# Side-chain substitutions in a minibinder against a Ferroglobus DUF35 protein

The target is a DUF35 domain-containing protein from Ferroglobus.

Target sequence: MKIMEVPPRYPNFEQTAIKKFWDSLKEKKLLATKCSECGKIEFPPKIVCTSCYSDKMEWTELPKRGRIYSFTEMHVVPTGFKPPLTVAVVELENGVRLFSYVVNARFEELNVGDEVEIDFQEINWYDYKKHPYFVFRKI

Starting minibinder: QARRIRRFELFIALPDSPEPLIVEIESDEPDVSVEFDGQTFDLHFEFEDDYIKVKARDADGDVYANWRDPLDADQ

All structures and binding outcomes here are computed predictions, with no measured affinities behind them.

## Y64V

Binder Tyr64, on strand 6, pairs its backbone with target His75 and rests against target Val76. Substituting valine is predicted to be deleterious. The model cannot place this variant reliably, so any need for the larger side chain is only an inference.

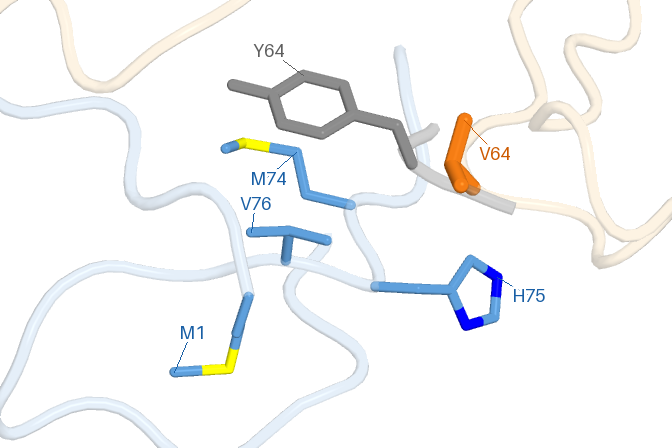
Y64V near target Met74, His75 and Val76, with the old side chain gray, the new one orange and target residues blue. The close-ups each come from a single predicted structure, whose polar contacts are dashed; the text counts only contacts that most of the models share.

## F11A

On strand 1, binder Phe11 lies against target Val89 and Phe99. Alanine here is expected to hurt. No dependable pose emerges, but a methyl group probably covers this hydrophobic patch poorly.

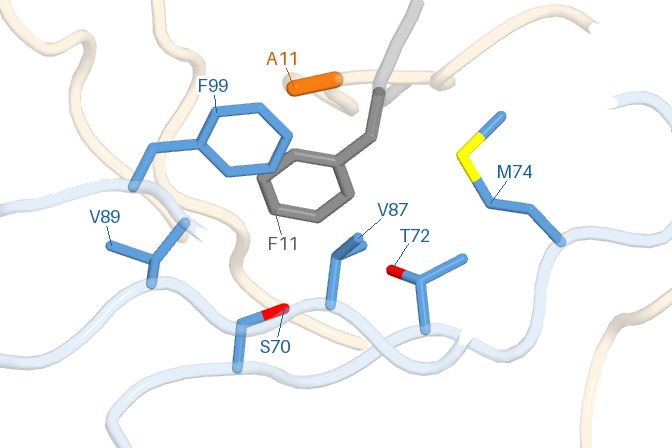
F11A overlaid on the parent's pose, near target Val87, Val89 and Phe99.

## W67A

Binder Trp67, on strand 6, contacts target Thr72. The alanine variant is more likely to bind, by the model, and becomes the parent sequence. Ala67 still reaches Thr72, suggesting that the bulky indole is unnecessary. Elsewhere, binder Pro15 gains a backbone hydrogen bond to target Tyr126, while binder Asn66 loses a hydrogen bond to target Glu73.

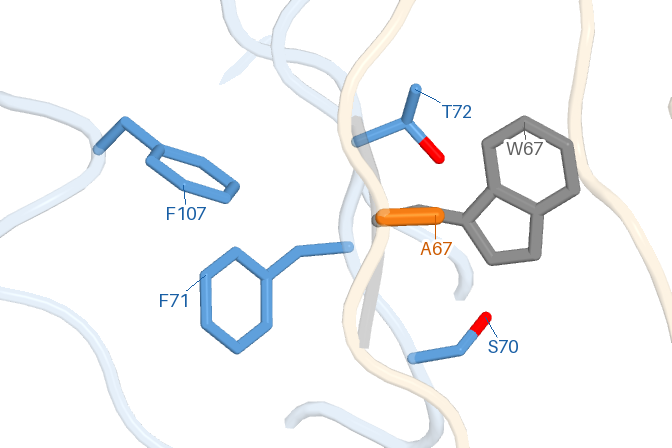
W67A beside target Ser70, Phe71 and Thr72.

## P18I

Binder Pro18, on strand 2, only grazes target Phe99. Isoleucine is predicted to be highly beneficial and is carried forward. It nestles against target Met74, Pro78 and Phe99, apparently filling a hydrophobic space that proline leaves open. Binder Ala13 now meets target Val77, and the binder's Pro15 backbone switches its hydrogen bonding from target Tyr126 to Thr79.

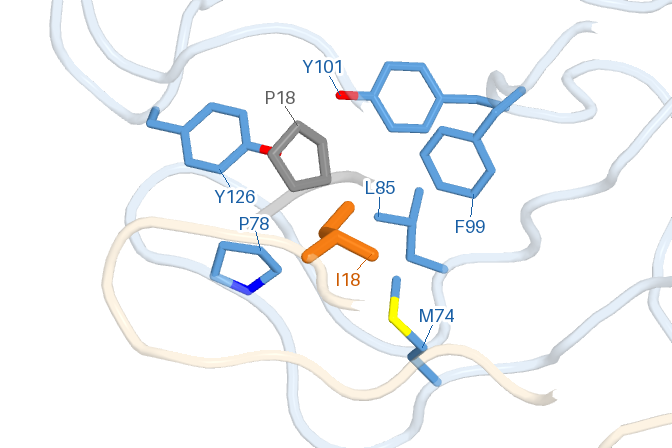
P18I among target Met74, Pro78 and Phe99.

## N66L

In the current parent sequence, binder Asn66 on strand 6 pairs its backbone with target Glu73, hydrogen bonds to His75 and touches Phe107. Leucine is inferior by the score. The pairing and the Phe107 contact survive, but the His75 bond goes, and binder Phe11 leaves target Thr72. A purely nonpolar side chain may suit these partly polar surroundings poorly.

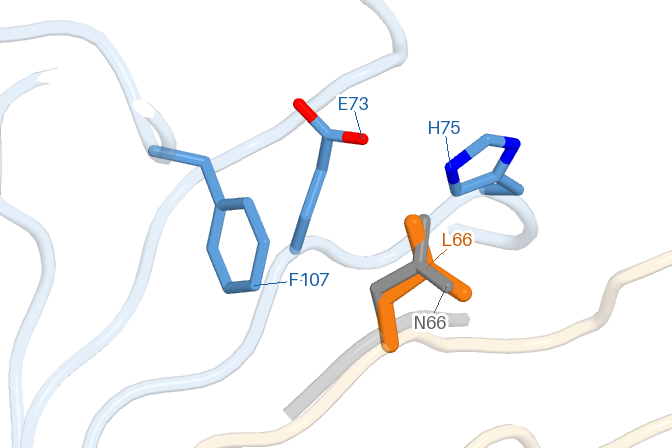
N66L with target Glu73, His75 and Phe107.

## N66I

Isoleucine next replaces the same binder asparagine, between target Glu73, His75 and Phe107. This variant is expected to be a much weaker binder. Ile66 keeps the pairing and leans on Glu73 and Phe107, but offers no polar group. Backbone hydrogen bonds from binder Phe11 to target Thr72 and from binder Pro15 to target Thr79 also disappear, perhaps because the branched side chain disturbs the fit.

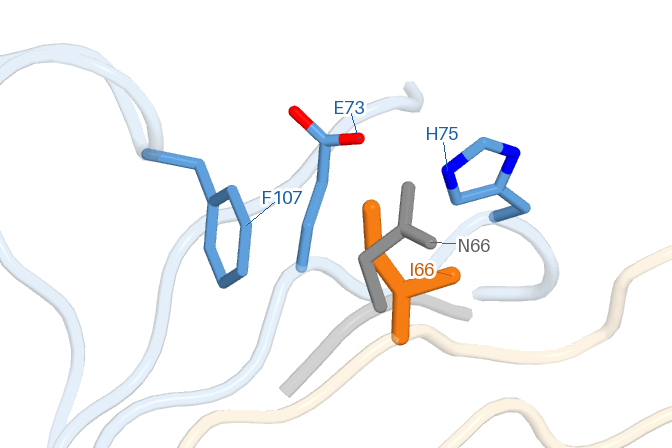
N66I with target Glu73, His75 and Phe107.

## R7P and I18L

Binder Arg7, on strand 1, has no lasting target contact, whereas Ile18 sits against target Met74, Pro78 and Phe99. Together, the substitutions are predicted to be strongly deleterious. The binder shifts, Leu18 meets target Trp125 instead, and the bonds to target Thr79 vanish. Proline, which lacks a backbone NH, could disrupt the strand, or leucine could be the wrong shape; the pair cannot distinguish these causes.

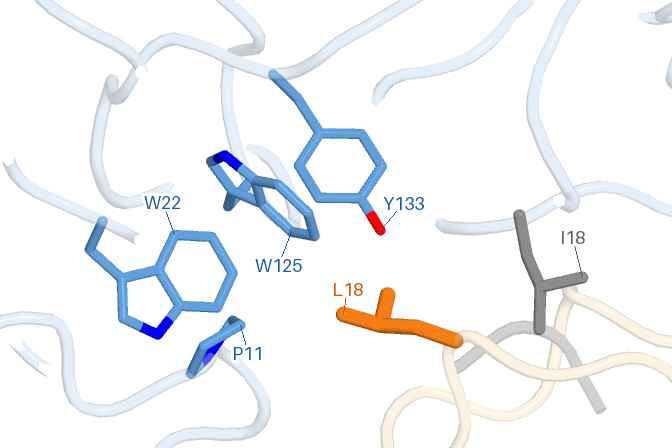
I18L near target Trp125 and Tyr133, with the old binder overlaid on the new pose.

## R68L

Binder Arg68, on strand 6, pairs its backbone with target Phe71 and lies against both Phe71 and Phe107. With leucine, the design is far less likely to bind, by the model. Its placement is too uncertain to interpret, though arginine's long, flat-ended cationic side chain may suit aromatic rings better.

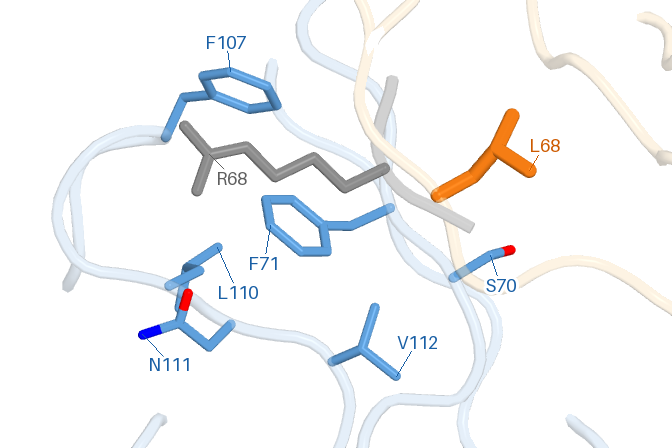
R68L overlaid on the parent's pose, near target Phe71 and Phe107.

## F8Y

Binder Phe8, on strand 1, makes no consistent contact with the target. Adding a hydroxyl is expected to hurt considerably. Tyr8 makes none either, yet the backbone bonds to target Thr72 and Thr79 are lost. The effect may be indirect, through the binder's own packing.

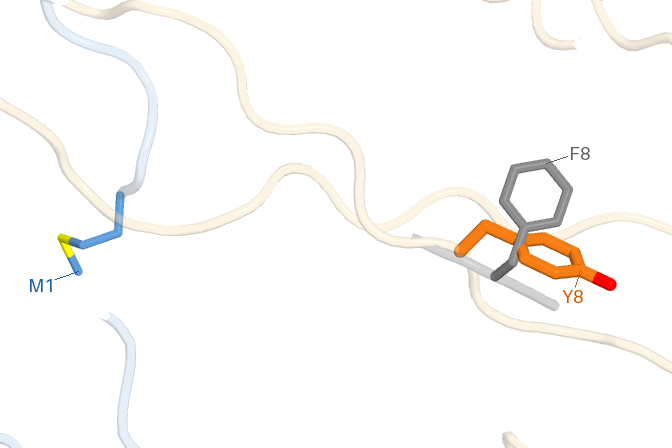
F8Y with target Met1.

## A65G

On strand 6, binder Ala65 brushes the target from Thr72 to His75. The glycine variant is inferior by the score. It no longer reaches Thr72, although binder Ala13 and Pro70 pick up target Val76 and Ser70, respectively. Glycine's flexibility plausibly loosens the strand that pairs with the target.

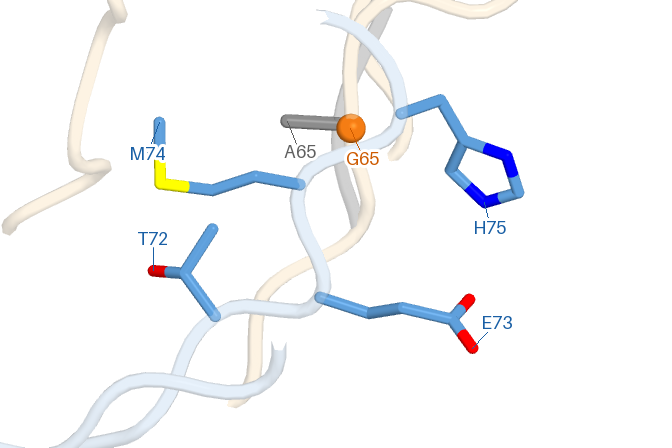
A65G alongside target Thr72, Glu73, Met74 and His75.

## P70W

Binder Pro70, on strand 6, rests on target Tyr69. Tryptophan is predicted to be deleterious. It pairs its backbone with target Phe71 and contacts Phe71 and Val112, but the binder moves and loses its backbone bonds to target Thr72 and Thr79. Accommodating the large ring seems to cost more than it returns.

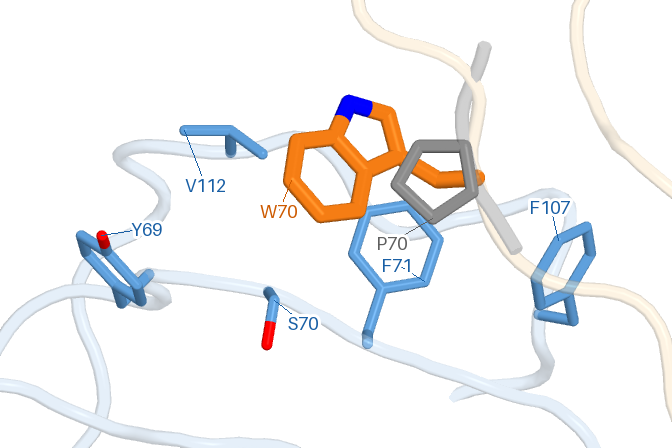
P70W near target Tyr69, Phe71 and Val112, with the old binder overlaid on the new pose.

## I18V

Valine shortens binder Ile18, which contacts target Met74, Pro78 and Phe99, by one carbon. The model expects a weaker binder. Val18 loses Met74 and only skims the other two, while binder Phe11 parts from target Thr72. Isoleucine's extra reach therefore appears to matter.

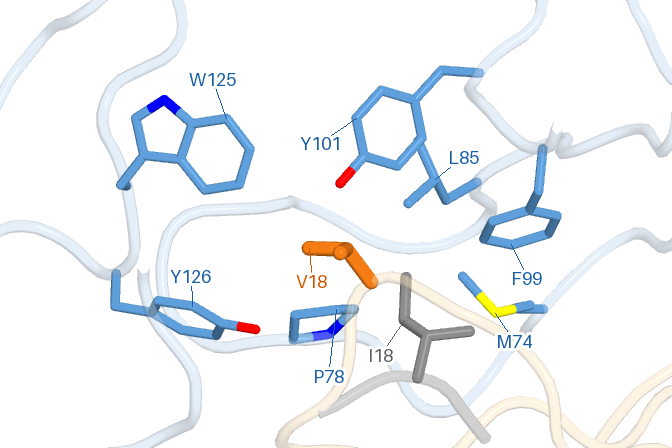
I18V among target Met74, Pro78 and Phe99.

## D16E

Binder Asp16, in a loop, forms a salt bridge with target Arg9. Glutamate is predicted to be neutral, and the parent sequence keeps aspartate. The longer side chain hydrogen bonds to target Tyr10 instead, apparently an even exchange of polar partners.

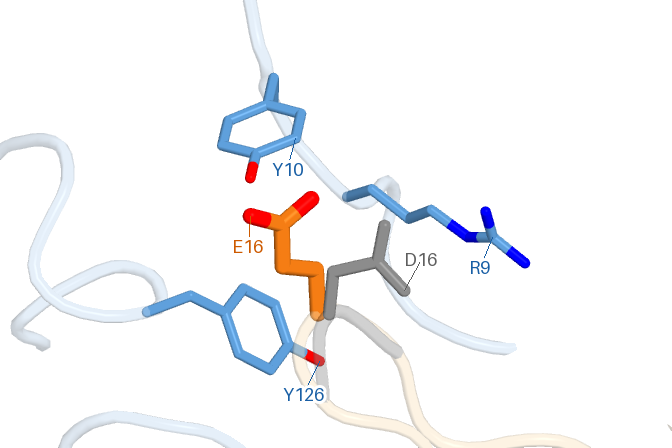
D16E near target Arg9, Tyr10 and Tyr126.

## L10F and N66R

Binder Leu10, on strand 1, just grazes target Thr72, while Asn66 engages target Glu73, His75 and Phe107. The double substitution is expected to help and becomes the parent sequence. Arg66 gives up the His75 bond but keeps the backbone pairing and Phe107 contact, adding salt bridges to target Glu73 and Glu108. Phe10 has no persistent target contact, and binder Phe11 loses target Thr72 and Val87. Charge complementarity is an attractive explanation, but neither substitution is tested alone.

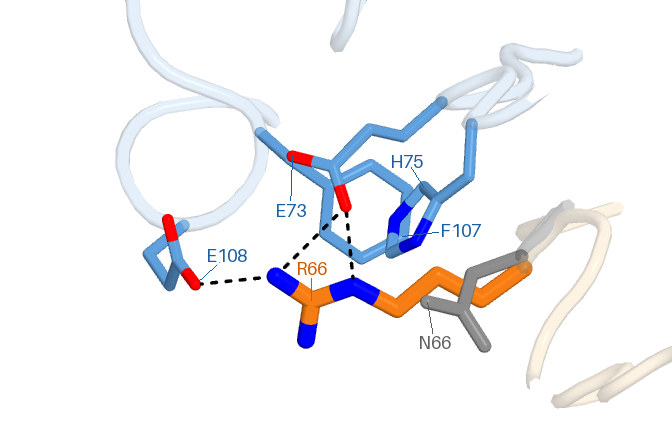
N66R with target Glu73, His75, Phe107 and Glu108.

## P15I

Binder Pro15, in a loop, hydrogen bonds through its backbone to target Thr79. The isoleucine variant is markedly inferior by the score. Only part of that bonding remains, and binder Asp16 loses target Tyr126, though binder Phe11 and Ala13 find new contacts. Proline's rigid ring may hold the loop in a favorable shape.

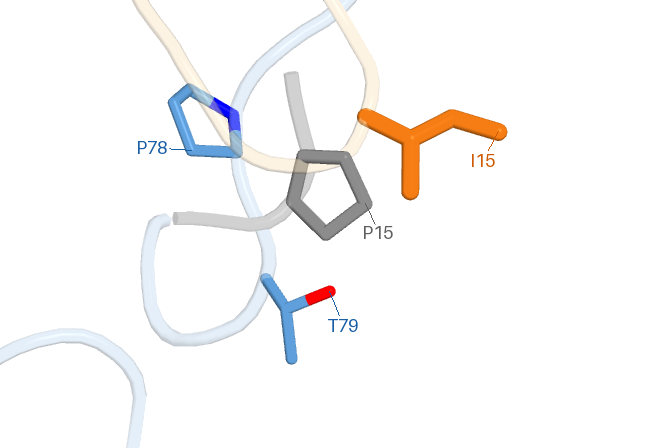
P15I beside target Pro78 and Thr79.

## F47Y

Binder Phe47, on strand 4, has no regular contact with the target. Tyrosine is predicted to be strongly deleterious. It too stays clear of the target, and binder Phe11 merely gains a contact with target Val89, so the interface does not explain the result.

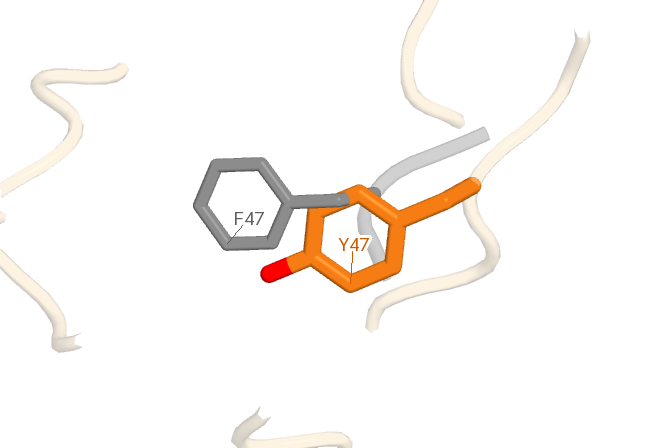
F47Y, with no target residue close enough to draw.

## F11A and A13N

On binder strand 1, Phe11 now contacts target Met74 and Phe99, and Ala13 fits against target Val76, Val77 and Pro78. This pair leaves the design much less likely to bind, by the model. In a shifted pose, Ala11 touches target Met74, Val87 and Phe99, Asn13 has no stable partner, and the bonds to target Thr79 are gone. F11A alone is unfavorable in the starting design; a polar amide facing nonpolar residues may add to the cost.

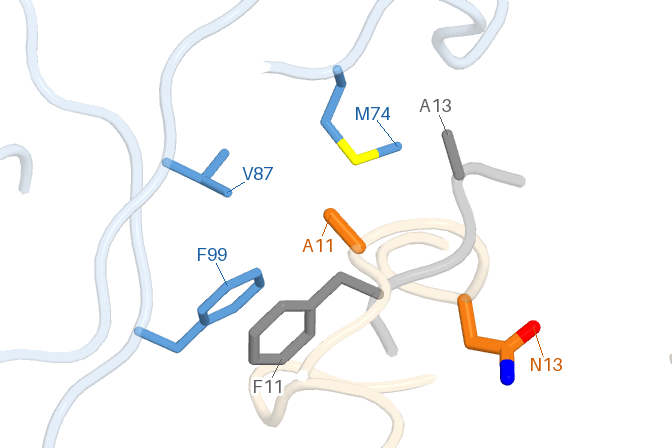
F11A and A13N near target Met74, Val87 and Phe99, with the old binder overlaid on the new pose.

## D31R and I52A

Neither binder Asp31, on strand 3, nor Ile52, on strand 5, keeps contact with the target. Substituting both is expected to hurt badly. The new residues also stay off the interface, and small contact changes elsewhere offer no clear explanation. Reversing a charge or trimming a hydrophobic side chain might unsettle the binder's fold.

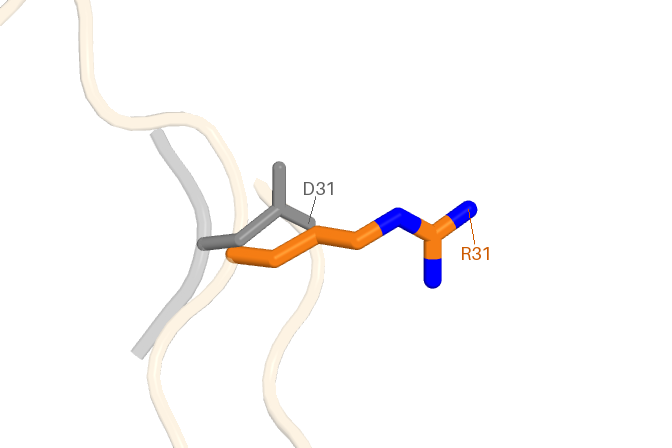
D31R, with no target residue close enough to draw.

## The resulting design

The best design carries W67A, P18I, L10F and N66R. It is expected to be a much stronger binder than the starting sequence, and its interface is modelled with confidence.

Final minibinder: QARRIRRFEFFIALPDSIEPLIVEIESDEPDVSVEFDGQTFDLHFEFEDDYIKVKARDADGDVYARARDPLDADQ

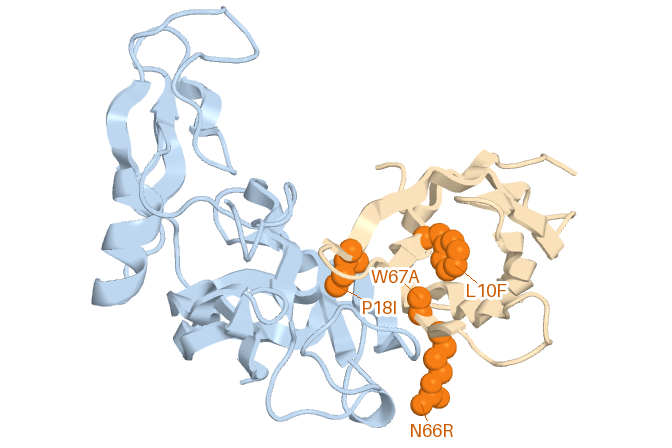
The final complex, with the target pale blue, the binder pale orange and side chains that differ from the start as orange spheres.

## What the target wants from a binder

The predictions favor a binder strand that pairs with the target backbone at Phe71, Glu73 and His75, through binder positions 68, 66 and 64. Along it, they prefer tyrosine at 64, alanine at 65 and 67, arginine at 68 against the target's aromatic rings, and proline at 70. Position 66 does best with a polar side chain, and arginine, tested only alongside Phe10, complements target Glu73 and Glu108.

The target's hydrophobic surface around Met74, Pro78 and Phe99 is best served, in the models, by binder Phe11 and Ile18, with the small Ala13 beside target Val76 and Val77. Proline is favored at binder position 15, where the backbone meets target Thr79, and either acidic residue suits 16.

The predictions argue against shrinking binder positions 11, 18 or 64, and against leucine or isoleucine at 66, leucine at 68, glycine at 65 and tryptophan at 67 or 70. They also urge caution away from the interface, where even an added hydroxyl on binder Phe8 or Phe47 carries a large computed cost.